Fitting a nanobody to the helices and loop of an ABM domain

A protein surface made of helices and a loop poses a mixed chemical problem. Its nonpolar side chains can be covered by close packing, but the charges and exposed backbone groups among them need partners if they are to give up their water. The target here, an ABM domain-containing protein from Rhodobacterales, presented such a surface to a nanobody.

Target sequence: MKYYVTTTWKHKNQIDRVKMENLLASYKGSNPSVIDTIWFKIDDYTHGAIVTFTSEEEYLKNKHLHQKVREESSKSEQVTMIREEVGNQIAVLSEL

Starting nanobody sequence: EVQLVESGGGLVQAGGSLRLSCVASGIDISHSALAWYRQPPGNERDWVATIIAIYSLYADSVKGRFTVSRDNAKNTLYLQMNSLEPEDTATYYCWDYSREIWGQGTLVTVSS

This is the structural model for those sequences.
Amino acid sequence: MKYYVTTTWKHKNQIDRVKMENLLASYKGSNPSVIDTIWFKIDDYTHGAIVTFTSEEEYLKNKHLHQKVREESSKSEQVTMIREEVGNQIAVLSEL
Amino acid sequence: EVQLVESGGGLVQAGGSLRLSCVASGIDISHSALAWYRQPPGNERDWVATIIAIYSLYADSVKGRFTVSRDNAKNTLYLQMNSLEPEDTATYYCWDYSREIWGQGTLVTVSS
Repeated sequence: MKYYVTTTWKHKNQIDRVKMENLLASYKGSNPSVIDTIWFKIDDYTHGAIVTFTSEEEYLKNKHLHQKVREESSKSEQVTMIREEVGNQIAVLSEL
Repeated sequence: EVQLVESGGGLVQAGGSLRLSCVASGIDISHSALAWYRQPPGNERDWVATIIAIYSLYADSVKGRFTVSRDNAKNTLYLQMNSLEPEDTATYYCWDYSREIWGQGTLVTVSS
């Protein structure tokens, strides 16, 4: 059952779409447990993220890695997480 | 077949340096999340370092002394180990998160 991790991040500097796209691209193929990652702009200094995992078990298996990446990226990208919510999939419209 | 093969281990005096290599065959590791783990004699396998995306991550015990890097042209992951301590004595393994495969390991012995 797919597992979702949703977060909101506050930026010190104005979001640069091209830098964000290049950073996201650097993750492509790095984690087999991640089905997809979506970053979206909430305002000029705030972005949201949706990460879909193959299962809760797969998310938990590498949780220490995810936490370490968040610590390092928060420093280097000058961002702070202000919200996190997680849960198992109920339904996806395109799968129906 | 897909393999990871570590090399560069050996006997070194405390304070010395070694560079470990992990050569991948049958796969392209240029985009993989890759790690180094180590297993001290009689102990469990411990995480050492990970390279993922643009980031390099380290266990607190090796931070500042060890450097993980990747050479995509050689399809090789490296671990540069400086200021080695006897507590660094272990068999070192590389790990590919994408394919969930281990190398066979390379032994590092640090003498006082």

Residues are numbered sequentially along each chain, not by an antibody convention. All structures and binding effects described here were computed, and confirming them would take experiments. Every mutation was in the nanobody, and each candidate was built from and compared with the reference, the best design up to that point.

The first candidate carried Ser56→Asn in CDR2, and its predicted binding was stronger. The starting design could not be placed reliably on the target, whereas this one could. Asn56 itself made no lasting contact, however, so the contacts did not explain the gain. This candidate became the reference.

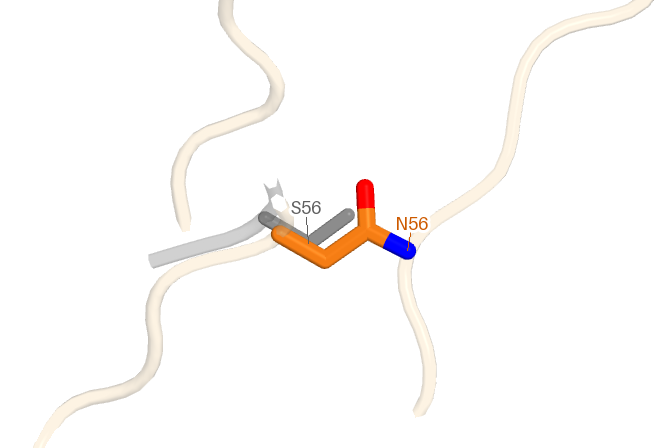
Ser56→Asn, with no target residue near enough to draw; in the close-ups, old side chains are gray, new ones orange and target residues blue. The close-ups each come from a single predicted structure, whose polar contacts are dashed; only those that persist from model to model count as bonds in the text.

With Ile52→Leu + Ser98→Gly + Glu100→Gly, predicted binding became much weaker. In CDR2, Ile52 had packed against target Tyr27, Ser30 and Val69. In CDR3, Ser98 had hydrogen-bonded to the backbone of target Ser30 and touched Pro32, while Glu100 had formed a salt bridge with target Lys61. The candidate had no dependable binding geometry. Two glycines may have loosened CDR3 and leucine may have fitted differently, but the effects could not be separated.

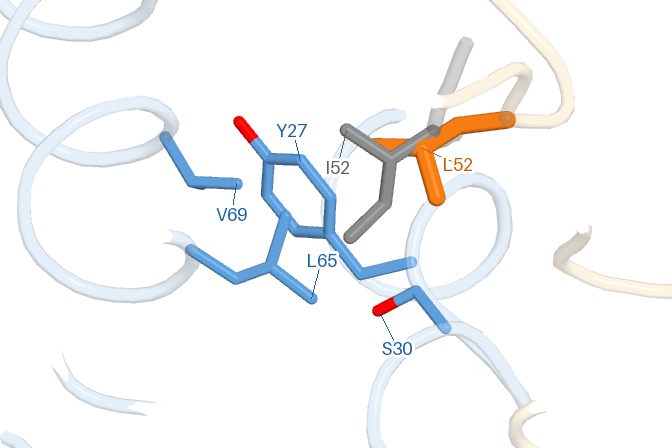
Ile52→Leu beside target Tyr27, Ser30, Leu65 and Val69.

Tyr55→Thr, in CDR2, greatly weakened predicted binding. The tyrosine had lain against target Leu23, Tyr27, Glu72 and Ser73 and hydrogen-bonded to Glu77, bridging two helical segments. With threonine, the model found no convincing complex. Threonine retains a hydroxyl, but it probably lacked both the reach and the broad face needed to cover these residues.

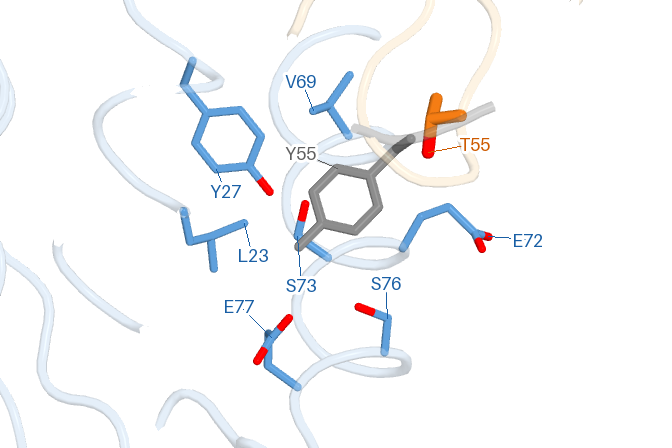
Tyr55→Thr among target Leu23, Tyr27, Glu72, Ser73 and Glu77.

Ser98→Ile gave weaker predicted binding. The serine's hydrogen bond to the backbone of target Ser30 and its contact with Pro32 gave way to an uncertain placement of the whole nanobody. A branched hydrocarbon was probably a poor substitute for a small hydroxyl side chain so close to polar backbone.

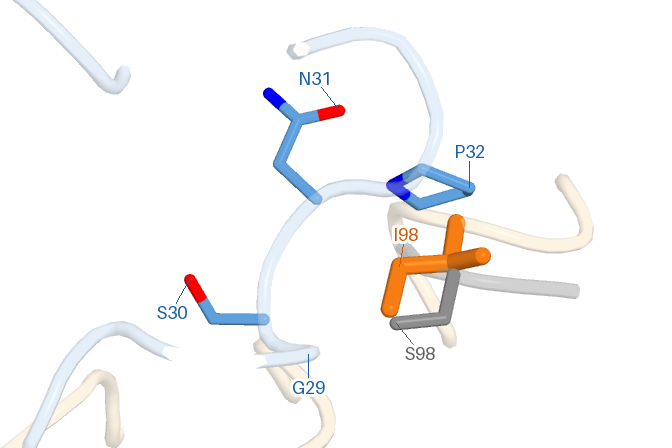
Ser98→Ile next to target Gly29, Ser30, Asn31 and Pro32.

After Glu100→Gln, predicted binding was essentially unchanged. Glu100 had paired with target Lys61 but also sat near the like charge of Glu58, so removing its charge may have cancelled an attraction and a repulsion together. Gln100 only grazed target Lys61 and Asn62. Nanobody His31 and Ala33 gained backbone hydrogen bonds to target Ser30, while nanobody Thr50 lost its packing against target Leu65. The reference was retained.

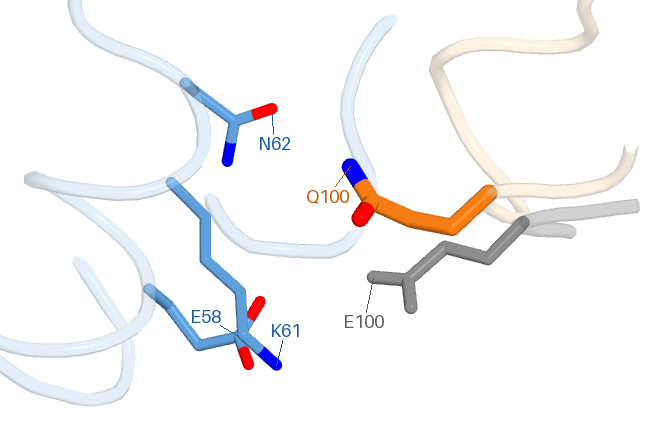
Glu100→Gln near target Glu58, Lys61 and Asn62.

The combination Leu57→Val + Tyr97→Met + Glu100→Gln strengthened predicted binding. In CDR2, the smaller Val57 kept leucine's contacts with target Lys68, Val69 and Glu72. In CDR3, Met97 touched target Asn31 as well as Leu65, which the tyrosine had contacted, and Gln100 now rested on target Pro32. The nanobody framework also joined in, with Trp47 packing against target His64 and Asp60 forming a salt bridge with Lys68. Meanwhile Ser98 shifted its packing from target Pro32 to Ser30, and Ile52 lost contact with target Val69.

These changes suggested that the nanobody had settled slightly differently. Glu100→Gln alone had been neutral, but no single mutation could be credited. All three were carried into the new reference.

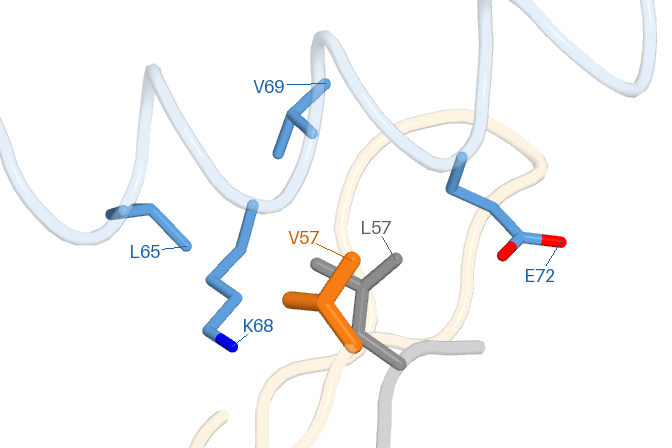
Leu57→Val against target Leu65, Lys68, Val69 and Glu72.

For Ala53→Ile + Tyr55→Trp + Tyr58→Phe, all in CDR2, predicted binding was far weaker, and no reliable complex emerged. Ala53 had fitted against target Ser26 and Tyr27, Tyr55 had bridged the helices, and Tyr58 had only brushed target Lys68. Enlarging two closely packed residues may have crowded the interface, and tryptophan could not offer the hydroxyl that suited target Glu77. The individual contributions remained unknown.

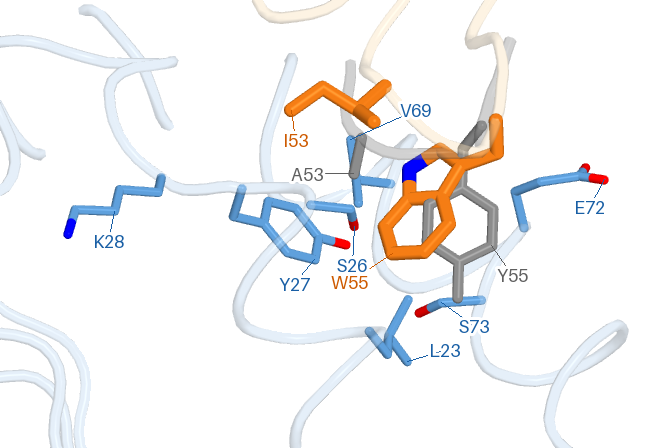
Tyr55→Trp and Ala53→Ile, laid onto the reference pose, near target Leu23, Ser26, Tyr27, Glu72 and Ser73.

Ile54→Thr + Val57→Pro + Ser98→Met left predicted binding much weaker. Ile54 had covered target Leu23, Val57 had packed along the helix bearing target Val69, and Ser98 had hydrogen-bonded to the backbone of target Gly29 and Ser30. The candidate could not be positioned with confidence. Each mutation had a plausible cost: threonine offered less nonpolar surface, proline constrained the backbone, and methionine replaced a hydroxyl with bulk.

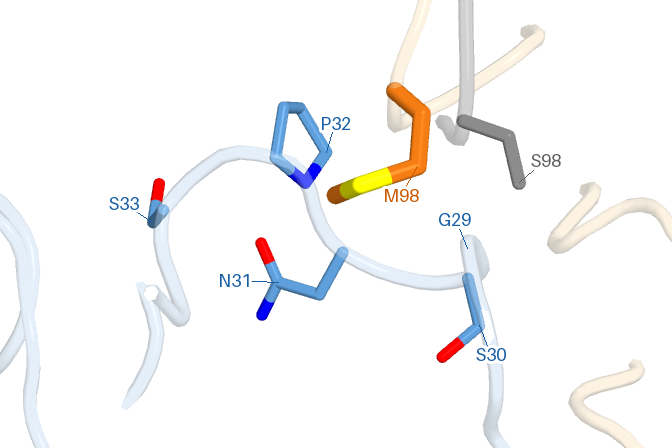
Ser98→Met, laid onto the reference pose, beside target Gly29, Ser30, Asn31 and Pro32.

Ala53→Tyr on its own made predicted binding far weaker. Alanine had touched both Ser26 and Tyr27 of the target, whereas the much larger tyrosine touched only Ser26. The likely reading was that a methyl group already filled the available space, and a ring prevented close approach.

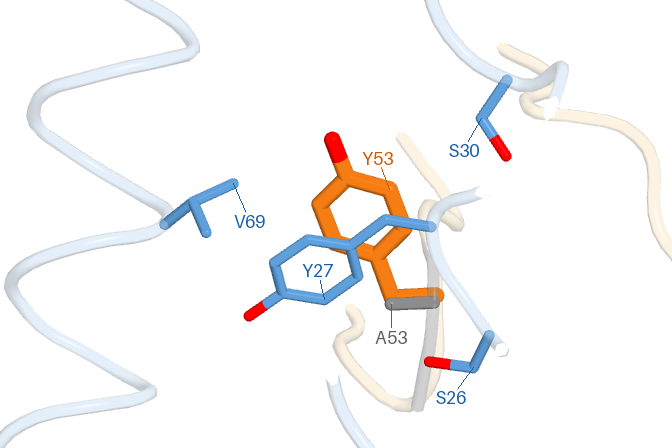
Ala53→Tyr near target Ser26, Tyr27, Ser30 and Val69.

The candidate bearing Ala53→Glu + Asn56→His + Tyr58→Phe also showed much weaker predicted binding, with no trustworthy placement. Asn56 and Tyr58 had made only glancing contacts, with target Glu72 and Lys68 respectively. Suspicion therefore fell on the larger, charged residue replacing Ala53 against target Ser26 and Tyr27, although the combination could not establish this.

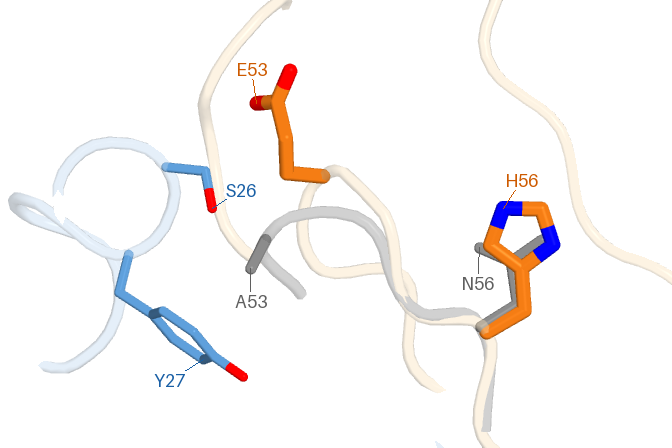
Ala53→Glu and Asn56→His, laid onto the reference pose, with target Ser26 and Tyr27.

Arg99→His, in CDR3, made no appreciable difference to predicted binding. Neither side chain held a persistent contact with the target, which was consistent with a position outside the working interface. The reference kept its arginine.

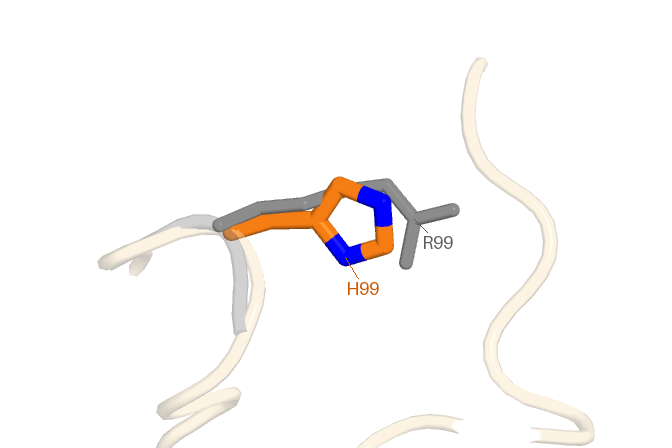
Arg99→His, with no target residue near enough to draw.

With Met97→Thr, predicted binding was far weaker. Methionine had reached both Asn31 in the target loop and Leu65 on a target helix, and without it the binding geometry became uncertain. Threonine may have been too short or too polar for this space.

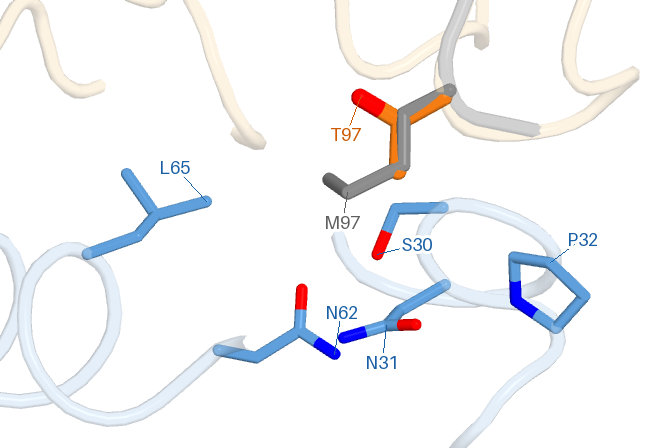
Met97→Thr near target Ser30, Asn31, Pro32, Asn62 and Leu65.

Met97→Val likewise weakened predicted binding sharply, and no well-defined complex replaced the one in which methionine touched target Asn31 and Leu65. Valine resembles threonine in shape but is nonpolar, so polarity alone could not account for both results. Since tyrosine had also supported a complex here, the position seemed to need length, or to tolerate branching near the backbone poorly.

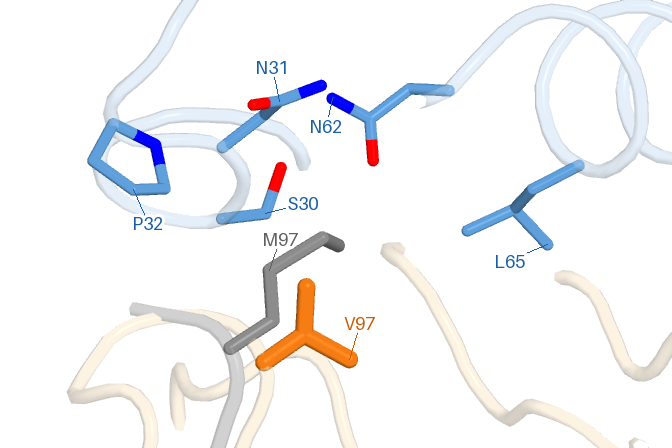
Met97→Val near target Ser30, Asn31, Pro32, Asn62 and Leu65.

Ser98→Asp produced much weaker predicted binding and no secure placement. Serine had hydrogen-bonded to the backbone of target Gly29 and Ser30. Aspartate is polar, but its charged side chain cannot donate a hydrogen bond and would be repelled by backbone carbonyls. Together with the isoleucine result, this suggested a need for a small, neutral donor.

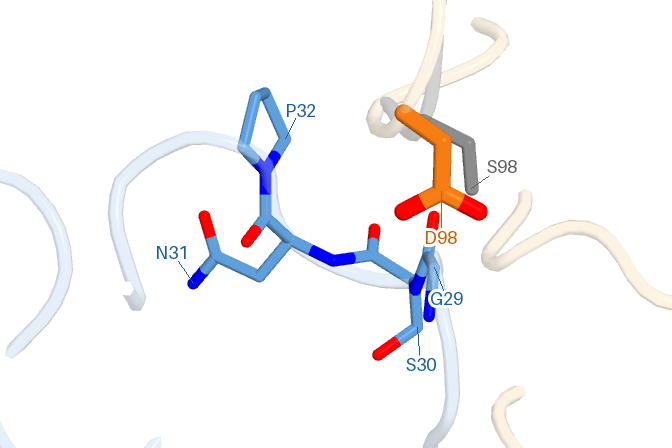
Ser98→Asp, laid onto the reference pose, beside target Gly29, Ser30, Asn31 and Pro32.

On making Ala33→Asn in CDR1, predicted binding became far weaker. Alanine had packed directly against target Ser30, and the asparagine candidate had no reliable orientation. The gap beside the target loop was probably too narrow for an amide side chain.

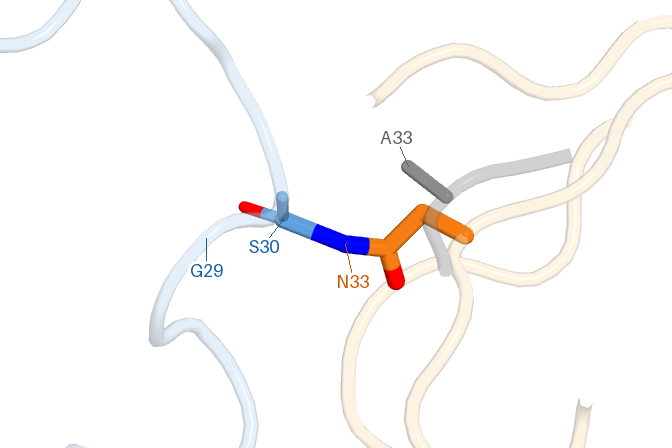
Ala33→Asn facing target Gly29 and Ser30.

Thr50→Leu, in CDR2, made predicted binding much stronger. Threonine had packed against target Leu65, yet leucine only lightly touched Leu65 and Val69, so its direct contacts did not explain the size of the gain. Around it, Trp47 gained packing against target Leu65, Ile52 recovered target Val69, and Ser98 added a backbone-to-backbone hydrogen bond with target Ser30, although Met97 lost target Leu65. A nonpolar side chain may have helped its neighbors settle against this hydrophobic patch. The mutation was kept.

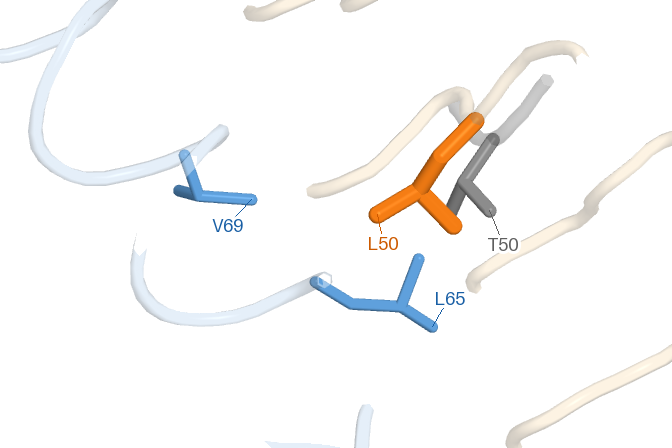
Thr50→Leu beside target Leu65 and Val69.

This candidate was the best overall, with a confidently modelled interface and far stronger predicted binding than the starting design. It carried Thr50→Leu + Ser56→Asn + Leu57→Val + Tyr97→Met + Glu100→Gln.

Final nanobody sequence: EVQLVESGGGLVQAGGSLRLSCVASGIDISHSALAWYRQPPGNERDWVALIIAIYNVYADSVKGRFTVSRDNAKNTLYLQMNSLEPEDTATYYCWDMSRQIWGQGTLVTVSS

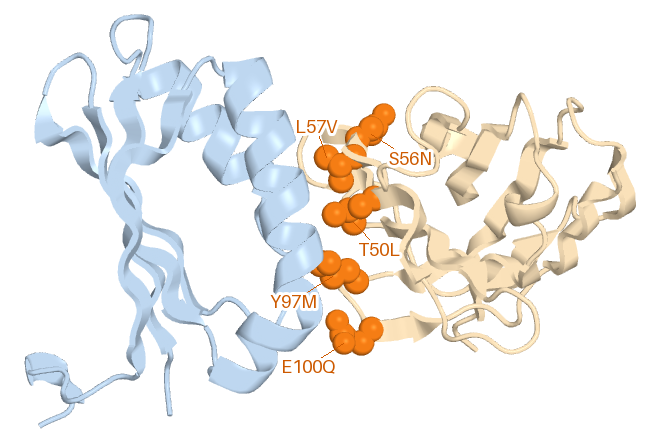
The final complex, with the target pale blue, the nanobody pale orange and the side chains that differ from the start as orange spheres.

On the target's helices, the predictions favored a largely nonpolar cover. Nanobody Tyr55 supplied a ring across target Leu23, Tyr27, Glu72, Ser73 and Ser76, together with a hydrogen bond to Glu77. Around it, Ile52, Ile54 and Val57 provided aliphatic packing, with leucine preferred to threonine at position 50. Framework Trp47 covered target His64, Leu65 and Lys68, and Asp60 paired with that lysine, although neither framework position was varied.

At the target's Gly29–Pro32 loop, the predictions favored serine at nanobody position 98 for backbone hydrogen bonds and a long side chain such as methionine at 97. Positions 99 and 100 were more forgiving. The close approaches to target Ser30 and to Ser26 and Tyr27 were best served by alanine at nanobody positions 33 and 53. The changes to avoid, by these predictions, were added bulk at those two alanines, short branched residues at 55 or 97, and a bulky or charged replacement for Ser98.